# Substitutions in an antibody Fv against a Rieske domain-containing protein

A methionine, set in a loop between a proline and an arginine, marks the surface studied here. It belongs to the target, a Rieske domain-containing protein from Bacilli.

Target sequence: MTKIFATKKSKLIPRVGRLITVDGKNIAIFQTTSGSIHALADYCPLTEAPILEGIVSGDFLYEPMREYKISLVTGEIQEPDEGQVTVYPVELSGEDIYLEV

Starting Fv: VH: EVQLVESGAEVKKPGSSVKVSCKASGDTLRILGISWVRQAPGQGLEWMGGIITVLGYTNYAQKFQGRVTITADESTSTAYMELSSLRSEDTAVYYCAIGGFRGGEEISFSILFNVWGQGTTVTVSS VL: QSALTQPASVSGSLGQSVTISCTGSSSNIEYYGSVSWYQQHPGKAPNLMIYDTVRRSGVSNRFSGSKSGNTASLTISGLQAEDEADYYCSSRTEDNTRVFGGGTKLTVL

Here is the predicted structure of the unmutated complex.
């Protein structure tokens, strides 16, 4: 996996997804109200659509079309549903956010 | 579940202003942005502008620049739309709607308006 | 500013299919498939039905969305009387504002 600069922490707004395109991959970066930062593929396998505009609550994302509940930590779609959204490891160095893609 | 309740119908004279409120209830922690959309009698939907509540960021359709002001009070979970210098063609139903927004190189409002208020009828007549 | 063009009206008989088009520019429709469809019955607020090809929860599979080039389409199969309504597409403009198409009145014969 390659470590790539994504964005600065100051560019993130809590609960608002930020889209980054890296090597043709669309990656949604979220910051929770607690300050944790998570990077997920901007793609839900159950809807085959982006998740970027979903609603963040706690460590979960509710995707915009079917309200599937997705863990920001693991990318797992929560019961009673099944599925996985790819999670990219995040490293914060000062103000710089790096992703392992 | 989030619900939007708008303020009551208004009758206004030309040249005056109107301020419509939109109160959110339910899981208000999920609300990221409020848009205002109007519909004149027999006409289509017209996006007026919106606010991203956590930022206080606003954007307005060019047609309404200089006449519309959109604000929000997060402590009461209420958004407001004020339209000034009213004319008879401003007679319409005014809806508020919840949508998110996209972060990226530029901030943009969502096209996914999941929850709508019931609409506020504003009549402008002399 | 780019307008989204819809036919003013379409009609179909019960059980038939109809398609409502929404034509814009490459900056409106091709980017991220950013087209949504709304249904509005008289006296009611609009209701989000479809984002590109994905139906909102509770929307019948008789409704489907598609996109080709600068044109998005809403297809309603197996027409029922309750489908008689106004339908709007929506997309963002190049200045990051939002636009609706002019709306299409669907009449079920």
């Amino acid at each position: 996996m390659t470590k790539i600069f994504a964005t600065k922490k100051s560019k993130l707004i809590p609960r608002v997804g930020r889209l980054i395109t890296v090597d043709g991959k669309n990656i949604a970066i979220f910051q929770t109200t607690s300050g944790s930062i998570h990077a997920l593929a901007d793609y839900c396998p159950l809807t085959e659509a982006p998740i970027l505009e979903g609603i963040v609550s706690g460590d979960f994302l509710y995707e915009p079309m079917r309200e599937y509940k997705i863990s920001l930590v693991t990318g797992e779609i929560q019961e009673p549903d099944e599925g996985q959204v790819t999670v990219y490891p995040v490293e914060l160095s000062g103000e710089d956010i790096y992703l392992e893609v | 579940e989030v619900q939007l309740v708008e303020s009551g119908a208004e009758v206004k004279k030309p040249g005056s202003s109107v301020k419509v409120s939109c109160k959110a209830s339910g899981d208000t922690l999920r609300i990221l942005g409020i848009s205002w959309v109007r519909q004149a009698p027999g006409q289509g939907l017209e996006w007026m502008g919106g606010i991203i509540t956590v930022l206080g960021y606003t954007n307005y359709a060019q047609k309404f620049q200089g006449r519309v002001t959109i604000t929000a009070d997060e402590s009461t979970s209420t958004a407001y739309m004020e339209l000034s210098s009213l004319r008879s063609e401003d007679t319409a139903v005014y809806y508020c709607a919840i949508g998110g927004f996209r972060g990226g190189e530029e901030i943009s409002f969502s096209i996914l308006f999941n929850v709508w208020g019931q609409g506020t009828t504003v009549t402008v007549s002399s | 500013q780019s307008a989204l063009t819809q036919p003013a009206s379409v009609s179909g008989s019960l059980g038939q299919s109809v398609t409502i088009s929404c034509t814009g520019s490459s900056s409106n429709i091709e980017y991220y498939g950013s087209v949504s469809w709304y249904q509005q019955h008289p006296g009611k607020a609009p209701n989000l039905m479809i984002y590109d090809t994905v139906r909102r929860s509770g929307v019948s599979n008789r409704f489907s969305g598609s996109k080709s080039g600068n044109t998005a389409s809403l297809t309603i199969s197996g027409l029922q009387a309750e489908d008689e309504a106004d339908y709007y597409c929506s997309s963002r403009t190049e200045d990051n504002t939002r636009v609706f198409g002019g709306g299409t009145k669907l009449t079920v014969l």

Nothing here is measured at the bench: every structure and every outcome is computed. Each mutant is compared with the template, the best design so far. Numbering is sequential along each chain and follows no antibody scheme. Binder residues are labelled VH or VL, and numbered residues without a label belong to the target.

## VH G103L

Introduced into the starting design, VH G103L produces a large predicted gain in binding. The start has no reliable placement on the target, whereas the new CDR-H3 leucine rests against Val16 and Arg18 and pairs its backbone with that of Leu19. Leucine probably both adds nonpolar surface and steadies the loop beside this target strand. The mutant becomes the template.

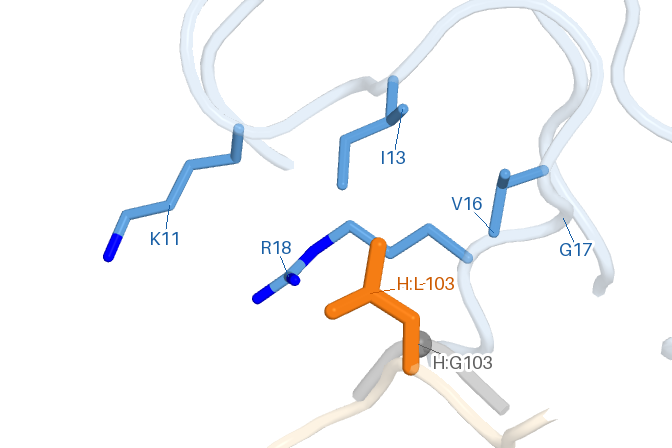
VH G103L near Val16, Gly17 and Arg18, with the old side chain in gray, the new one in orange and target residues in blue. Dashes in these pictures mark polar contacts in a single prediction; the text counts only contacts that most of the models share.

## VL V54T

When VL V54T is modeled, the complex is essentially unaffected. The CDR-L2 valine touches Thr47 and Met65. Threonine keeps both, reaches Ala49 and hydrogen-bonds to the Thr47 backbone, a bond that may only repay the cost of taking its hydroxyl out of water. The template stays.

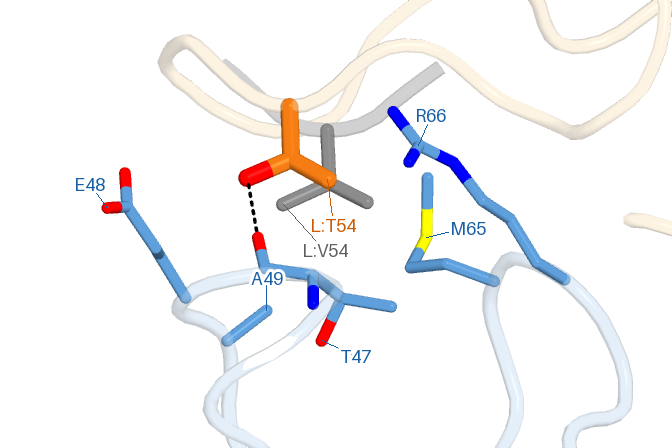
VL V54T beside Thr47, Ala49 and Met65.

## VH L29V+R30K+L32F+G104V

Under VH L29V+R30K+L32F+G104V, interaction with the target is predicted to be disfavored. In CDR-H1, VH Val29 trades packing against Arg15 for a backbone hydrogen bond, VH Lys30 stays on Ile55, and VH Phe32 meets Arg15 and Ile55 where leucine only grazed Val16. In CDR-H3, VH Val104 keeps the backbone bond to Arg18 and adds contact with Leu19. These contacts do not explain the loss, and the set is dropped.

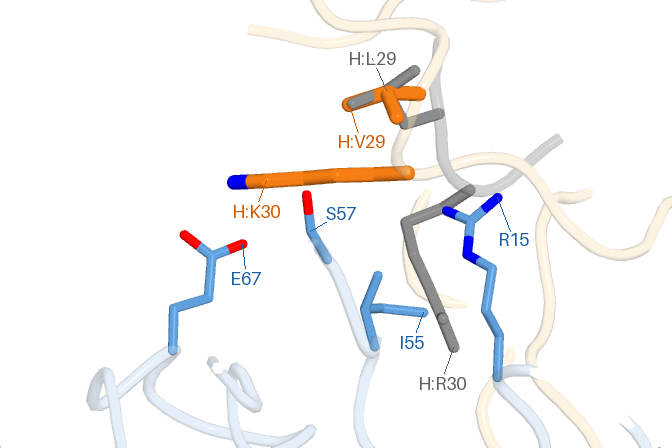
VH L29V+R30K near Arg15 and Ile55, with the old binder laid onto the new pose.

## VH S110I + VL Y51L

In the template, VH S110I + VL Y51L produces a large loss in predicted binding. VH Ser110 in CDR-H3 hydrogen-bonds to Glu53, while isoleucine finds no lasting partner, and VH Arg102 also stops packing against that glutamate. The VL framework position touches Met65 as either tyrosine or leucine. Disruption around Glu53 is a plausible cause, though neither substitution is tested alone. Neither is kept.

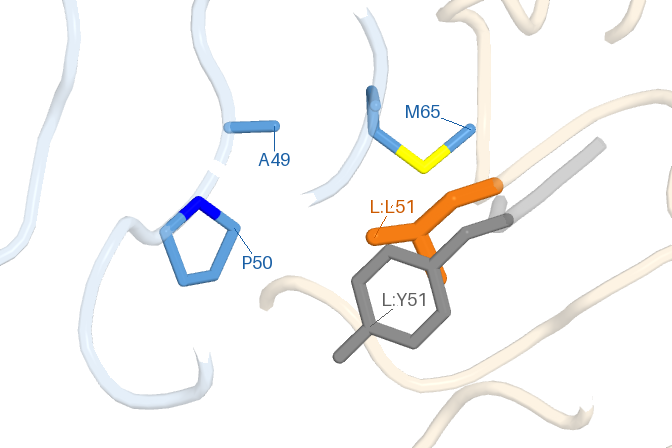
VL Y51L beside Ala49, Pro50 and Met65.

## VH L29Y+I98R+L103G + VL V54A

When VH L29Y+I98R+L103G + VL V54A is modeled, the complex is strongly destabilized. In the template, VH Leu29 touches Arg15, VH Leu103 lies along the target strand, VL Val54 meets Thr47 and Met65, and VH Ile98 has no stable contact. The mutant cannot be placed with confidence and is set aside. Restoring the starting glycine is a likely cause, although the other substitutions may contribute.

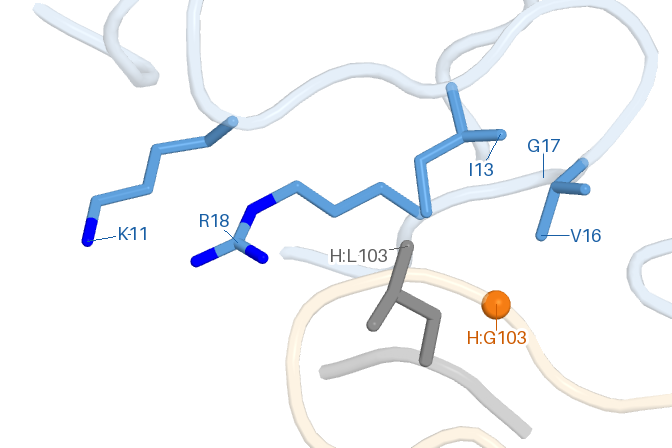
VH L103G near Val16, Gly17 and Arg18.

## VL V54I

With VL V54I, the interaction is expected to stay about the same. Isoleucine touches Thr47 and Met65 just as valine does, so the extra carbon seems to find nothing further to cover. The template is unchanged.

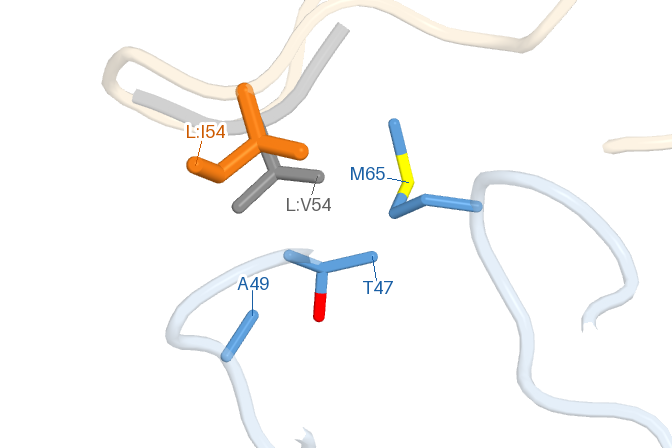
VL V54I beside Thr47, Ala49 and Met65.

## VH R102Y

Introduced into the template, VH R102Y produces no net change in predicted binding. The CDR-H3 arginine lies against Leu52 and Glu53 and forms a salt bridge with the latter. Tyrosine gives up the bridge but keeps the packing and extends it to Leu19, while new hydrogen bonds appear elsewhere to the Gly17 and Pro64 backbones. These gains may offset the lost charge pair. Arginine stays.

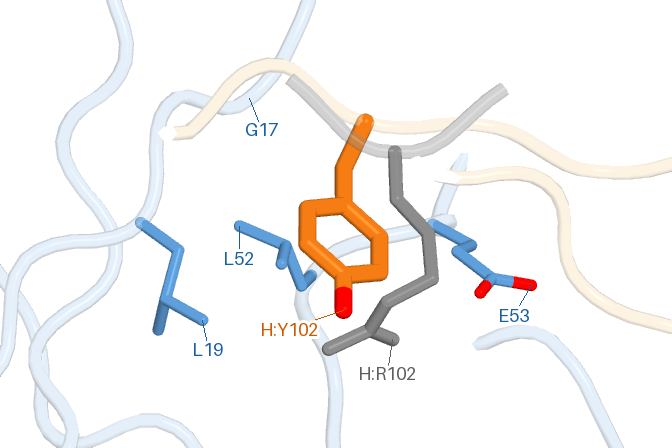
VH R102Y among Leu19, Leu52 and Glu53.

## VH R30N + VL V54A

When VH R30N + VL V54A is modeled, the complex is stabilized. VH Asn30 gives up the arginine's contact with Ile55, and VL Ala54 keeps Met65 but leaves Thr47. Elsewhere, VL Tyr51 reaches Pro50 and VH Arg102 gains a salt bridge to Asp42.

That bridge also appears in the neutral VL V54T and VL V54I mutants, so it is unlikely to be the whole explanation. Removing a positive charge from the loop that faces Arg15 might help, but neither substitution can be credited alone. Both enter the template.

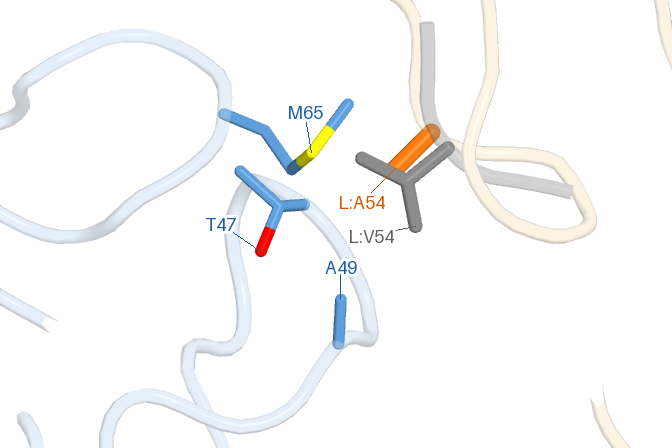
VL V54A beside Thr47, Ala49 and Met65.

## VL R56W

Under VL R56W, the interaction is predicted to be disfavored. The CDR-L2 arginine only brushes Met65 and Arg66, whereas tryptophan settles against Pro64 and Met65. However, VH Leu112 loses Met65 and VH Ile31 loses Val16, which suggests that the bulky ring gains its place at the expense of other contacts. It is not kept.

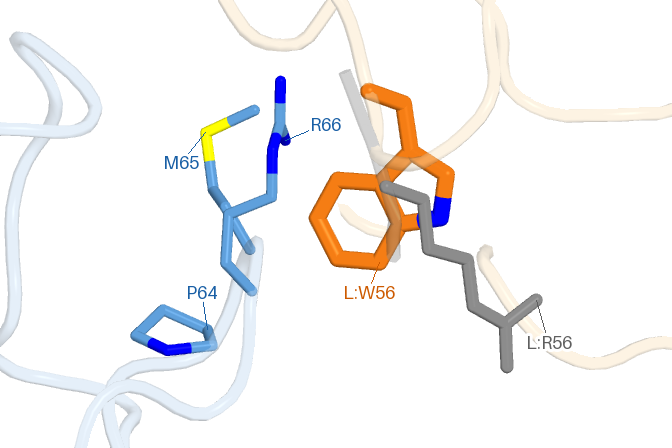
VL R56W near Pro64, Met65 and Arg66.

## VL E30G

Placed in the template, VL E30G produces a predicted gain in binding. This CDR-L1 position has no persistent target contact before or after, and elsewhere VH Leu112 simply shifts from Met65 to Pro64. The contacts leave the gain unexplained, although altered loop flexibility or charge could act indirectly. The glycine is carried forward.

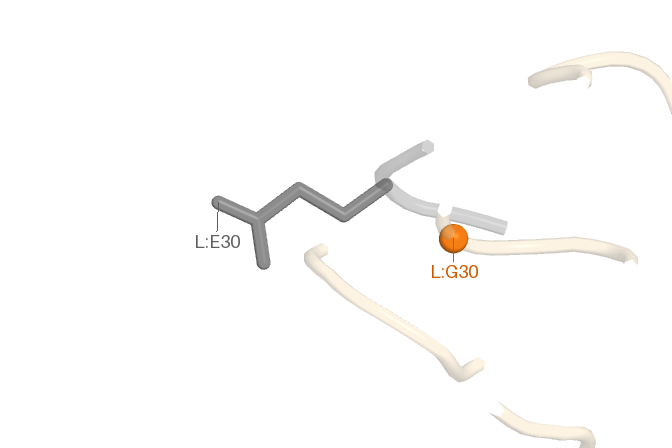
VL E30G, with no target residue close enough to be drawn.

## VL R56W in the VL Gly30 background

When VL R56W is modeled in the updated template, the complex is again destabilized. Tryptophan replaces the arginine's glancing contacts with packing against Met65, and this time the framework residue VL Leu48 loses that methionine. In both backgrounds, the ring appears to compete for a side chain that is already covered. Arginine remains.

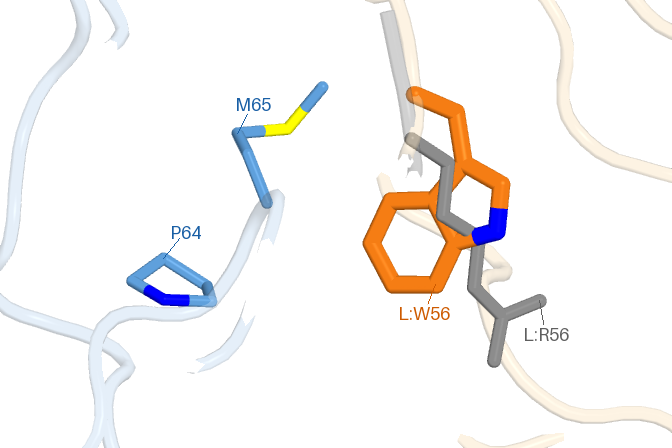
VL R56W next to Pro64 and Met65.

## VH L103G

With VH L103G alone, the interaction is predicted to be strongly disfavored. The backbone pairing with Leu19 disappears, glycine only skims Arg18, and neighboring VH Arg102 loses its bridge to Asp42. Glycine has the backbone groups needed for the same hydrogen bond, so the leucine side chain probably serves to hold the loop in position. The template keeps it.

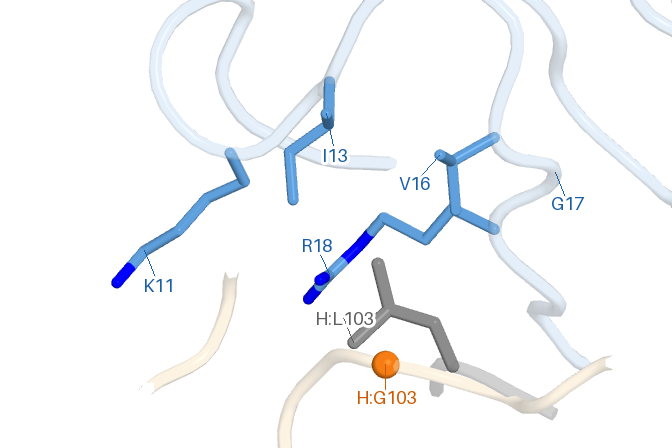
VH L103G beside Ile13, Val16 and Arg18.

## VH R102I

Introduced into the template, VH R102I produces a loss in predicted binding. Isoleucine keeps the packing against Leu52 and Glu53 and adds Leu19, but forfeits the salt bridges to Asp42 and Glu53. Tyrosine touches the same residues without penalty in an earlier template, so charge is not the only consideration. Its larger ring may compensate better, or the Asp42 bridge, absent from that template, may now make arginine harder to replace. Arginine is retained.

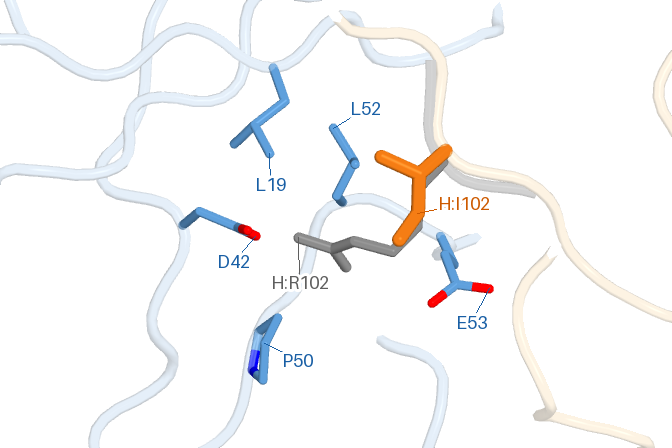
VH R102I among Leu19, Asp42, Leu52 and Glu53.

## VH S110Y + VL R56M

When VH S110Y + VL R56M is modeled, the complex is severely destabilized. The template's serine bonds to Glu53 and its arginine lightly touches Met65 and Arg66, but the mutant has no dependable pose to compare. Both mutants that replace VH Ser110 fare very poorly, hinting that a small hydrogen-bond donor suits this spot, though each carries a second substitution. The pair is discarded.

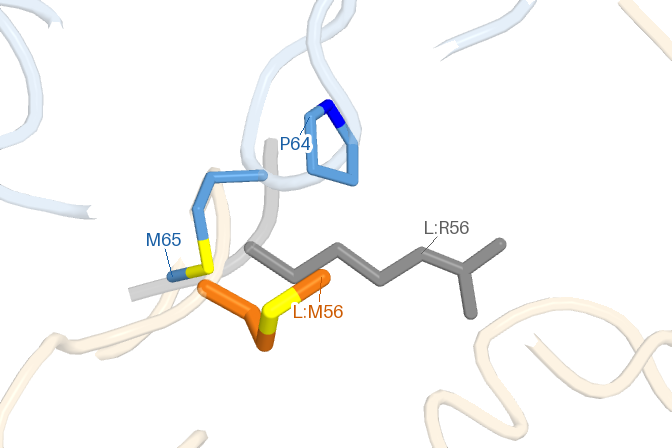
VL R56M near Pro64 and Met65.

## VH L112I

Under VH L112I, the computed interaction is essentially unaffected. This CDR-H3 residue touches Pro64 as leucine and Met65 as isoleucine, apparently exchanging one nonpolar contact for a comparable one. The template stays as it is.

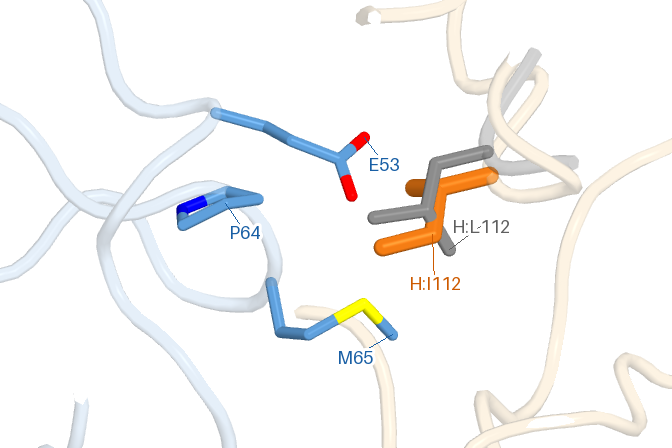
VH L112I near Glu53, Pro64 and Met65.

## VH F101G

In the template, VH F101G produces a large predicted loss in binding. The CDR-H3 phenylalanine rests on Val16. Glycine makes no lasting contact, and the Fv adopts a different pose, so the ring probably helps set the binder's orientation. Phenylalanine is kept.

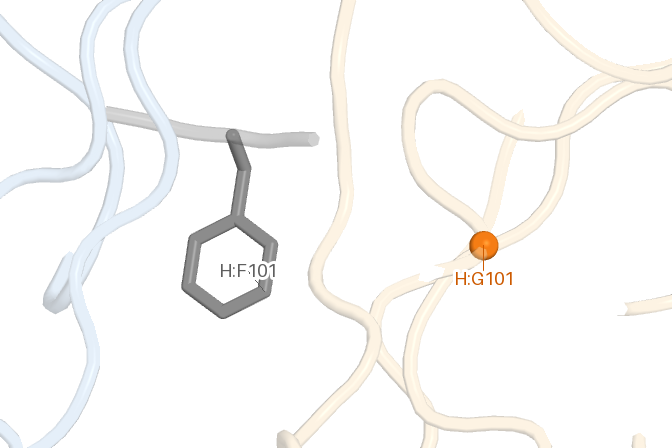
VH F101G, with the old binder laid onto the new pose and no target residue close enough to be drawn.

## VH I31M+N114W + VL S57Y+R98A

When VH I31M+N114W + VL S57Y+R98A is modeled, the complex is stabilized. In CDR-H3, VH Trp114 lies against Pro64 and hydrogen-bonds to its backbone, where asparagine hardly reached it. VH Met31 keeps Arg15 but lets go of Val16. VL Tyr57 preserves the serine's backbone pairing with Met65 and its contact with Arg66, while VL position 98 in CDR-L3 has no steady contact in either form.

Elsewhere, VH Phe101 gains a backbone bond to Glu53 and VL Ala54 reaches Thr47. Aromatic rings pack well against proline, which makes the tryptophan a plausible contributor, but its effect is not isolated. All four substitutions join the template.

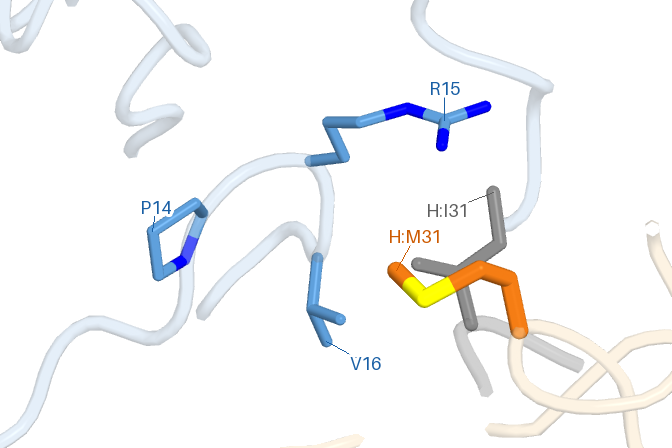
VH I31M beside Pro14, Arg15 and Val16.

## VH G100P+F101G

With VH G100P+F101G, the interaction is expected to be strongly disfavored. Proline sits against Glu53 more fully than the glycine it replaces, but VH Gly101 loses both the Val16 packing and the backbone bond to Glu53. The bridge from VH Arg102 to Asp42 goes too. Since VH F101G is very costly alone, the missing ring may account for the result, and proline does not rescue it. The pair is not kept.

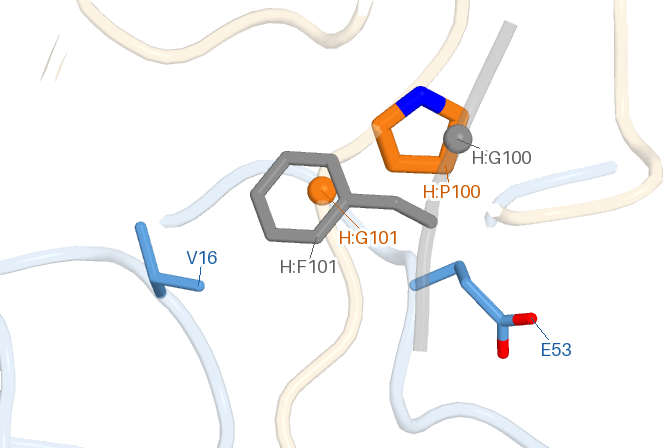
VH G100P+F101G near Val16 and Glu53.

## The best-ranked design

The last template carries VH R30N+I31M+G103L+N114W and VL E30G+V54A+S57Y+R98A. It ranks far above the start in predicted binding, and its interface is modeled with confidence.

Final Fv: VH: EVQLVESGAEVKKPGSSVKVSCKASGDTLNMLGISWVRQAPGQGLEWMGGIITVLGYTNYAQKFQGRVTITADESTSTAYMELSSLRSEDTAVYYCAIGGFRLGEEISFSILFWVWGQGTTVTVSS VL: QSALTQPASVSGSLGQSVTISCTGSSSNIGYYGSVSWYQQHPGKAPNLMIYDTARRYGVSNRFSGSKSGNTASLTISGLQAEDEADYYCSSRTEDNTAVFGGGTKLTVL

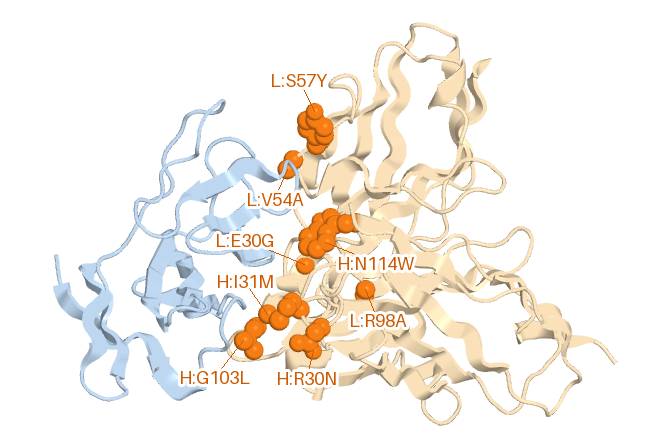
The whole final complex, with the target in pale blue, the binder in pale orange and the side chains that differ from the start as orange spheres.

## What this target wants from a binder

The predictions favor a CDR-H3 that combines hydrophobic anchors with partners for the target's acidic residues. An aromatic ring at VH 101 and a leucine at VH 103 cover Val16, while the backbone at VH 103 and VH 104 bonds to Leu19 and Arg18. Arginine at VH 102 bridges Asp42 and Glu53, although tyrosine matches it in an earlier background. A small donor such as serine appears to suit VH 110, which also faces Glu53.

Around Pro64 and Met65, the models favor nonpolar packing shared among several residues. VH Trp114 covers the proline, and VL Leu48, VL Tyr51, VL Ala54 and VL Arg56 surround the methionine, whose backbone pairs with VL Tyr57. VL 54 accepts several small or branched side chains, and VH 112 takes leucine or isoleucine.

The predictions argue against glycine at VH 101 or VH 103, isoleucine at VH 102, tryptophan at VL 56 and, less certainly, bulky residues at VH 110. An added contact does not by itself improve predicted binding, so each is best weighed against the contacts it displaces.